A surface that mixes oily side chains with charged ones poses a double problem: a binder must shield the former from water without stranding the latter. Such a surface occurs on the target here, a 3-hydroxymyristoyl/3-hydroxydecanoyl-(acyl carrier protein) dehydratase from Methylocaldum. All structures and binding effects that follow are predicted by computation, not measured in a laboratory.

Target: MTTKSHLVSAEQPVFAGHFPGNPILPGVLLLAFARRTLTETYGYPCRIRRIVRQKFLAPVLPSQTVQVECVPTGSDRLPTEVACRFVNQDGVLVAKADFVVEFSS

The binder starts as this nanobody: QVQLQESGGGVVGPGGSLRLACAFSGRTDDDMVIAWFRQTPGEERDFVAAIYLSIGKASYGDFVEGRFTITRDNAKNTVNLQMNFLKPEDTADYYCAAFILDREDNIYIYWGQGTQVTVSS

Backbone model:
């Protein structure tokens, strides 16, 4: 199991064109957080190759902190699939996603 | 550095169909999301549909109710929005947008110029 916290920076360039109800932004942010978490955990650049499933349960807002918890499937060295949970600073589960991943060594 | 060009807008009667296209260029092999939004005068832009280019996953706004389909044309750098069973309330300017995640995890949005869809009663 790997765990890393990420700030939803209010300085993200996409927020300069912000509009209410943008459902794409949470998905892209969570992909970025998962990729960063896996890269830092395993020490090699990580690529998300496929989203096996993804469920959004609560909003992801600027200035929040998101903790990413990833559980690998199979080998402990460099997994090919991970199950991820995304929890905000208030302990609310905001999303779940299963990814097919690839590491560059 | 992504360039977007919409086409396919026009005037149609209620219950009719239109096919919008968004041609994109500039970056290739990106983890991009191509999306359609619409805007009526005095309102914020509403999400219509999106497709994650690298994985082919599509999502839709609630008001679509199965009437629209977003697809990627694998032969071209083009994303299409097939709109069926159009209603007068679908009248709006439709914008193509690209969401790009760079290697520093910054998220950028690029907008097209828009294409008008009018459903006249």
């Amino acid at each position: 199991m790997t765990t890393k916290s990420h700030l939803v920076s209010a300085e993200q360039p996409v927020f300069a064109g912000h509009f209410p109800g943008n459902p794409i932004l949470p998905g892209v942010l969570l992909l970025a957080f998962a990729r960063r978490t896996l890269t830092e955990t395993y020490g090699y650049p990580c690529r998300i190759r496929r989203i096996v499933r993804q469920k959004f349960l609560a909003p992801v807002l600027p200035s929040q902190t998101v903790q990413v918890e990833c559980v690998p499937t199979g080998s402990d060295r460099l997994p090919t699939e991970v199950a991820c949970r995304f929890v905000n600073q208030d302990g609310v589960l905001v999303a779940k996603a299963d990814f097919v991943v690839e590491f560059s060594s | 550095q992504v360039q977007l060009q919409e086409s396919g807008g026009g005037v149609v009667g209620p219950g009719g169909s239109l096919r919008l296209a968004c041609a994109f260029s500039g970056r290739t092999d990106d983890d991009m999301v191509i999306a359609w939004f619409r805007q009526t005068p005095g309102e914020e832009r509403d999400f219509v549909a999106a497709i994650y280019l690298s994985i082919g996953k599509a999502s839709y706004g609630d008001f679509v109710e199965g009437r629209f389909t977003i697809t990627r044309d694998n032969a071209k750098n083009t994303v299409n929005l097939q709109m069926n069973f159009l209603k007068p309330e679908d009248t709006a300017d439709y914008y193509c947008a690209a969401f790009i995640l760079d290697r520093e995890d910054n998220i950028y949005i690029y907008w097209g110029q828009g294409t008008q869809v009018t459903v006249s009663s």

Numbering runs sequentially along each chain, without an antibody scheme. Every swap is in the nanobody, whose binding loops are CDR1, CDR2 and CDR3. Each round modifies the best design so far, called the template. The starting design has no reliable placement on the target.

Round 1 makes N106M/I107W in CDR3, where neither old residue has a known partner. All told, the variant is predicted to bind more weakly. Added nonpolar bulk leaves its position uncertain, and the template stays.

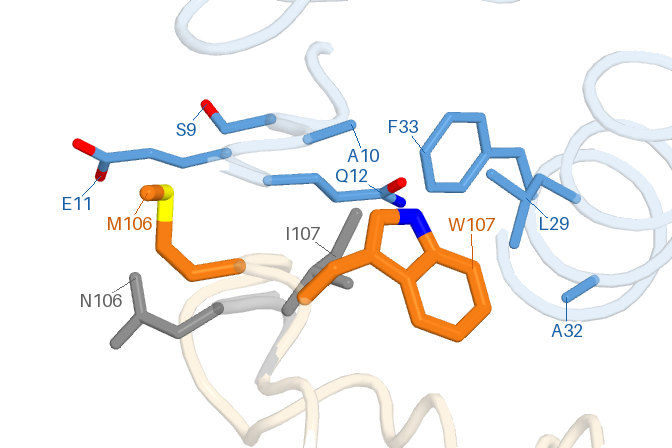
N106M/I107W near target Q12, L29 and A32, with the old binder laid onto the new pose; old side chains are gray, new ones orange and target residues blue. Dashes in these pictures mark polar contacts in a single prediction; the text goes by what most predictions agree on, which may be fewer bonds.

Round 2, L101M/Y108E, lengthens one CDR3 side chain and trades a ring for an acid, both at unplaced positions. Following these swaps, the target is expected to be bound worse than by the template. No trustworthy contacts explain why.

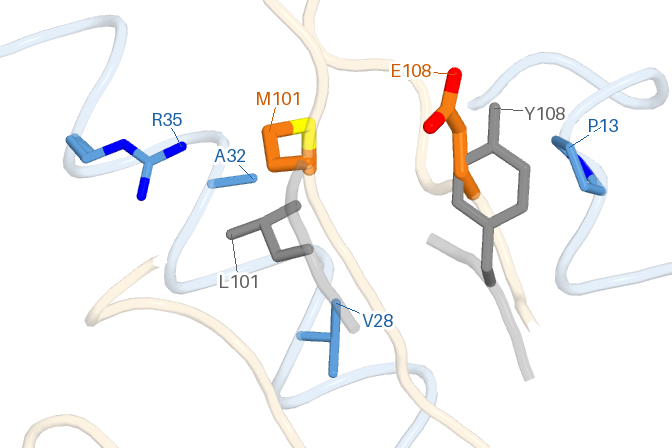
L101M/Y108E near target P13, V28, A32 and R35.

Round 3, R103Q/D105K/I107N, rearranges charge and adds polarity in CDR3, again at residues without assigned partners. The binder ends up binding worse in the prediction. Its pose is unresolved, and the swaps are dropped.

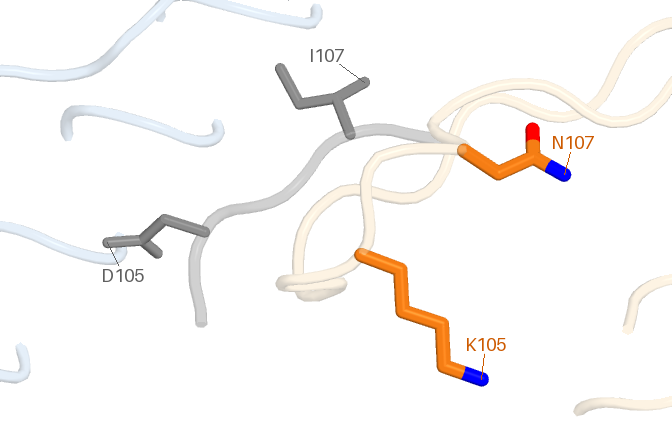
D105K/I107N, with the old binder laid onto the new pose and no target residue close enough to draw.

Round 4, D31S/L101V, shrinks unplaced side chains in CDR1 and CDR3. Overall, the variant's modelled binding is weaker. No dependable interface emerges to suggest a cause.

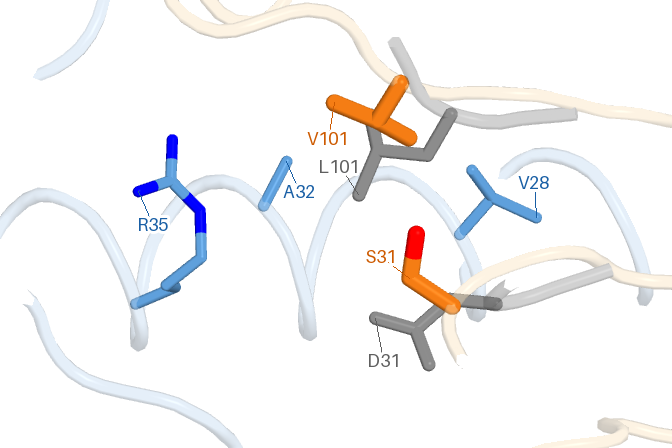
D31S/L101V near target V28, A32 and R35.

Round 5 combines M32F/V33A in CDR1 with A58T in CDR2, none at a known contact. Afterward, the target is predicted to be bound about as well as by the template. The placement is still doubtful, and the template is kept.

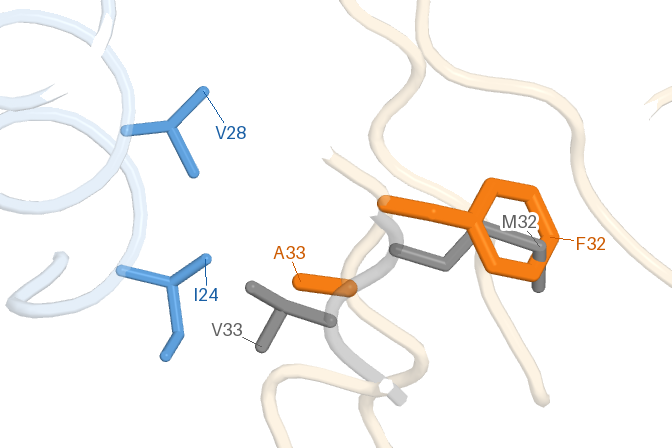
M32F/V33A near target I24 and V28.

Round 6, L101A/I109F, trims one unplaced CDR3 side chain and enlarges another. As for this pair, the binder is computed to bind worse. Without a credible pose, the cause stays open.

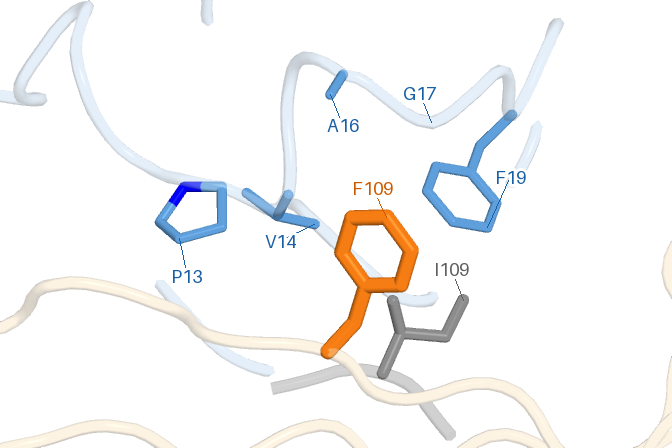
I109F near target P13, V14 and F19.

Round 7, D31E/N106D, lengthens a CDR1 acid and adds another to CDR3, where contacts are undefined. Altogether, the variant is predicted to bind more weakly. The extra negative charge yields no reliable pairing with the target.

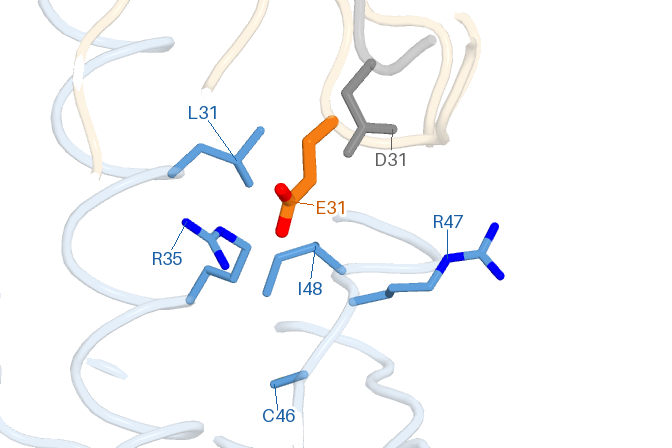
D31E near target L31, R35, R47 and I48.

Round 8, V33D/D102Y, puts an acid into CDR1 and replaces one in CDR3 with a ring; neither old residue has an established partner. With these swaps, the target should be bound worse than by the template, according to the model. The geometry is too uncertain to interpret.

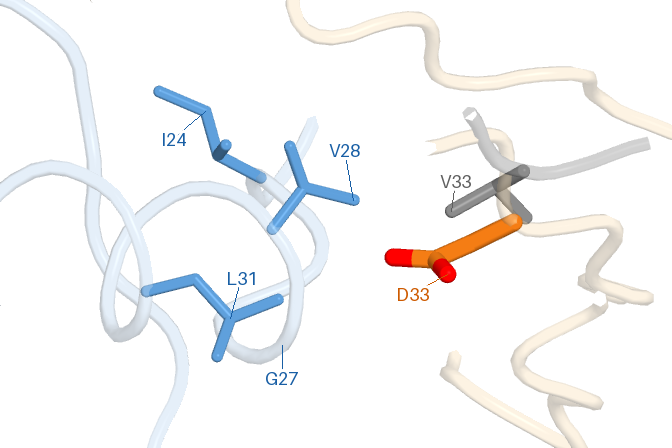
V33D near target I24, V28 and L31.

Round 9, N106Y/I107L, adds a ring and shifts a side-chain branch at unplaced CDR3 positions. The binder ends up with poorer predicted binding. Again no firm pose offers a reason.

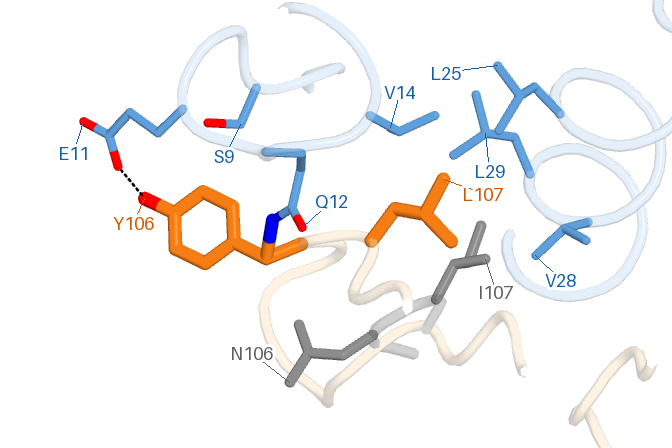
N106Y/I107L near target Q12, V14, L25 and L29.

Round 10, D31Q/S59D, removes a negative charge from CDR1 and adds one to CDR2, with no known contacts at stake. On balance, the variant is predicted to bind much as before. It remains unplaced, and the template stands.

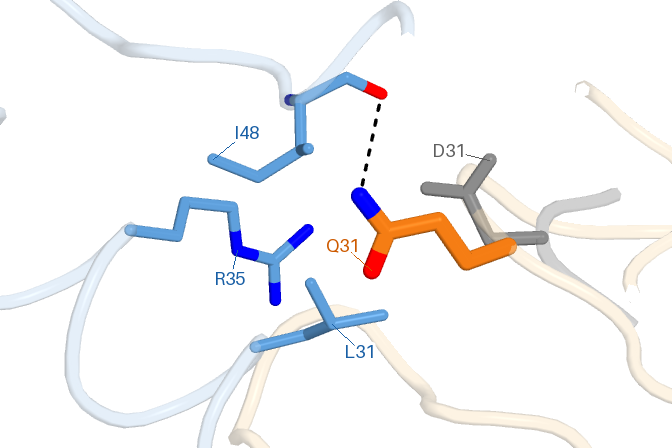
D31Q near target L31, R35 and I48.

Round 11, D105E/Y108T, lengthens an acid and removes a ring in CDR3, both without assigned partners. Following the swaps, the target is computed to be bound worse than by the template. The pose is too doubtful to say why.

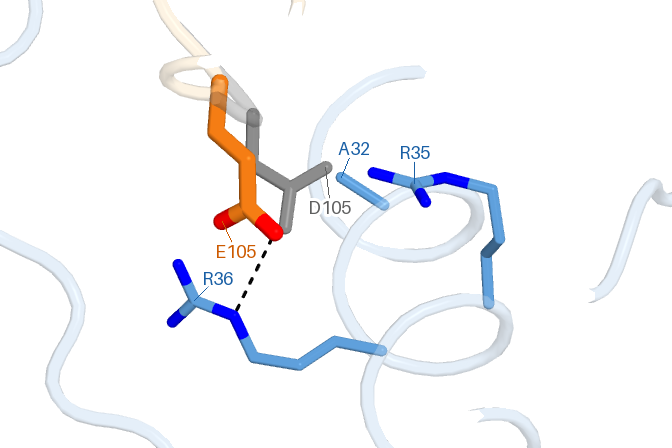
D105E near target A32, R35 and R36.

Round 12, D31Y/Y108W, puts a ring into CDR1 and enlarges one in CDR3, again at unplaced positions. As for this pair, the binder is predicted to bind better, and it becomes the template. A defined interface appears: binder Y31 lies against target R35 and I48 and hydrogen-bonds to the I48 backbone, while binder W108 rests on target P13. Tyrosine offers a flat face and a hydrogen-bonding group together, and tryptophan suits a proline ring. Either or both may anchor the pose.

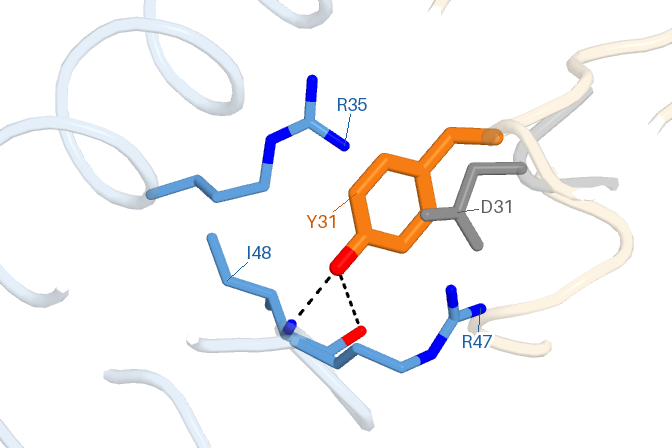
D31Y near target R35, R47 and I48.

Round 13 makes F99V in CDR3, where the phenylalanine touches target V14, N22 and I24. All told, the variant is predicted to bind more strongly, and it is carried forward. The valine meets target F19 and I24. In the nanobody framework, F37 gains target P20 and I24 and F47 gains N22, while E44 leaves P20; binder I55 also leaves target R49. This lone swap earns the credit, perhaps by letting the framework settle differently against the target.

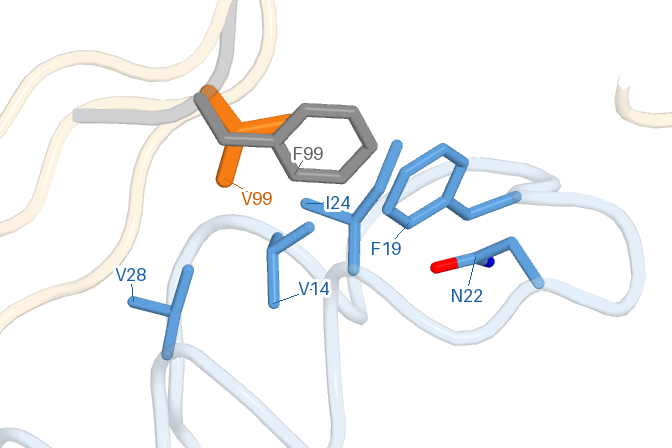
F99V near target V14, F19, N22 and I24.

Round 14 makes Y31R/L101D/I107R. Besides the Y31 contacts with target R35 and I48, binder L101 touches target V28, A32 and R35. Binder I107 nestles among target V14, L25, V28 and L29, with its backbone hydrogen-bonded to Q12 and V14. Following these swaps, the target is predicted to be bound far worse than by the template, which stays. The defined pose disappears. Burying charges against nonpolar surface is the likely cost, though the blame cannot be divided.

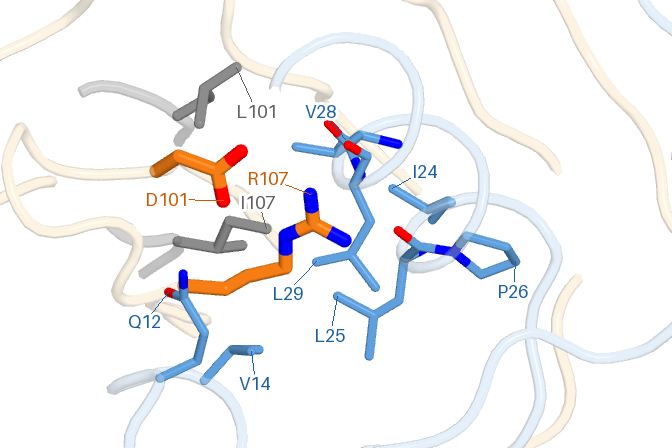
L101D/I107R near target V14, L25, V28 and L29, with the variant laid onto the earlier design's pose.

Round 15 makes A50Y/K57H/V99Y. In CDR2, A50 touches target I24 and K57 touches target I51, while V99 in CDR3 meets target F19 and I24. The binder ends up binding better in the prediction, giving a new template. Binder Y50 covers target P23 and I24 and hydrogen-bonds to Q54, and binder H57 keeps I51. Binder Y99 contacts target V14 and I24 and hydrogen-bonds to N22. Nearby, binder Y52 gains target I51, while I55 moves from I51 to R49. The tyrosines plausibly suit an oily patch with a polar rim, though no swap is isolated. A ring evidently can fit at position 99, so small size is not the whole lesson of F99V.

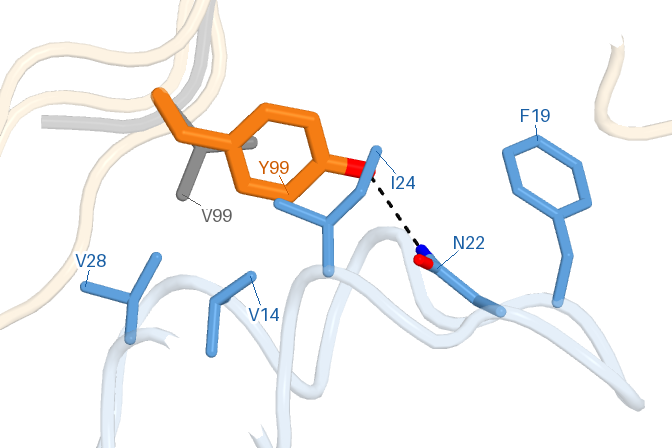
V99Y near target V14, F19, N22 and I24.

Round 16 makes D30L/I109L. Binder D30 in CDR1 forms a salt bridge with target R47, and binder I109 in CDR3 touches target V14. Overall, the variant is predicted to bind more strongly and takes over as template. Binder L30 now lies along target R35, and L109 keeps V14. Binder I55 gains target I48 and I51, while Y31 loses R35 and L101 loses V28. An exposed salt bridge is often worth little in water, so packing against an arginine's hydrocarbon stem may repay its loss, though I109L could also be responsible.

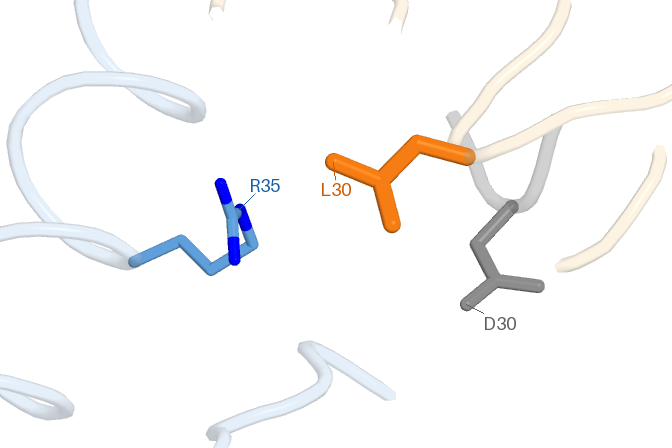
D30L near target R35, with the old binder laid onto the new pose.

Round 17 makes Y50H/L101Q/N106S. Binder Y50 covers target P23 and I24, L101 touches target A32, and N106 touches target P13. After these swaps, the target is expected to be bound far worse than by the template, which is retained. H50 reaches only I24, Q101 merely grazes A32 and R35, and S106 keeps P13. CDR1 shifts too: L30 leaves target R35, and Y31 loses its hydrogen bond to target I48. Thinner nonpolar packing may loosen the whole fit.

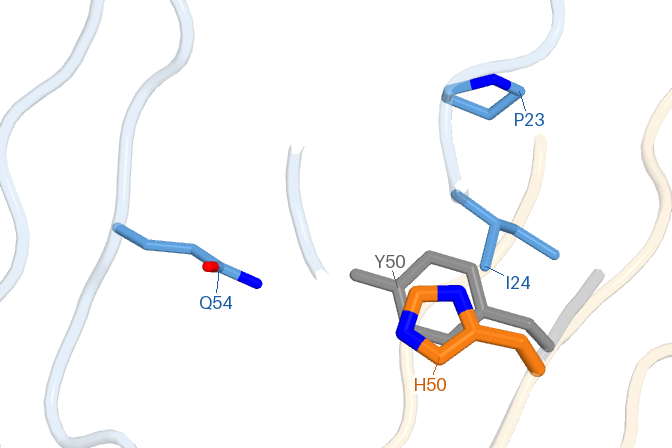
Y50H near target P23, I24 and Q54.

Round 18 makes V33F/Y50R/D105W. Binder V33 and Y50 both touch target I24, with Y50 also on P23. Binder D105 forms salt bridges with target R35 and R36, and its backbone hydrogen-bonds to Q12. As for this trio, the binder is predicted to bind far worse, and the template stays. No reliable pose survives. Crowding at I24, a charge beside it and the lost salt bridges could each contribute.

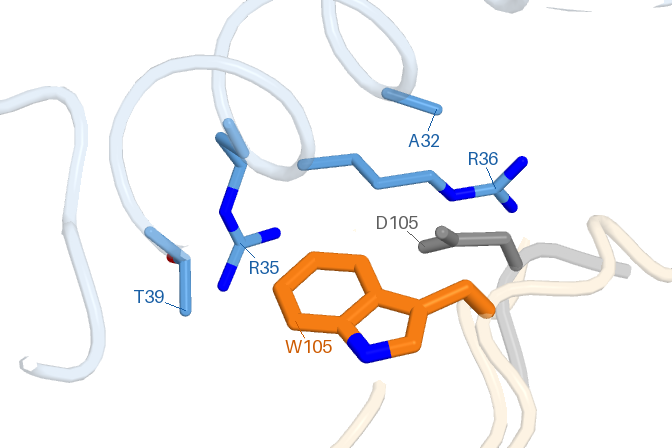
D105W near target A32, R35 and R36.

The best design is therefore that of round 16, with a confidently modelled interface and far better predicted binding than the start. It carries D30L/D31Y/A50Y/K57H/F99Y/Y108W/I109L.

Final design: QVQLQESGGGVVGPGGSLRLACAFSGRTDLYMVIAWFRQTPGEERDFVAYIYLSIGHASYGDFVEGRFTITRDNAKNTVNLQMNFLKPEDTADYYCAAYILDREDNIWLYWGQGTQVTVSS

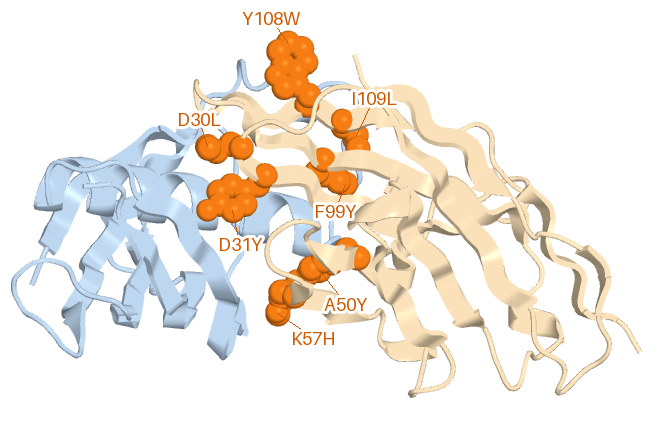
The final complex, with the target pale blue, the binder pale orange and side chains that differ from the start as orange spheres.

The predictions favor broad nonpolar coverage of this target. Its I24 is enclosed by binder V33, F37, F47, Y50 and Y99, so framework and loops both take part. Its strand from I48 to I51 takes the aliphatic binder I55, with Y52 and H57 beside I51 and Y31 hydrogen-bonded to the I48 backbone. Its V14, L25, V28 and L29 accommodate a branched isoleucine at binder position 107. Elsewhere the models favor tryptophan at 108 against target P13, leucines at 30, 101 and 109, and aspartate at 105 facing target R35 and R36.

They disfavor putting charges against the oily patches, shrinking the ring at 50, or replacing L101, D105, N106 or I107. Every variant altered at those CDR3 positions has weaker predicted binding, but each carries other swaps too, so these preferences remain inferences.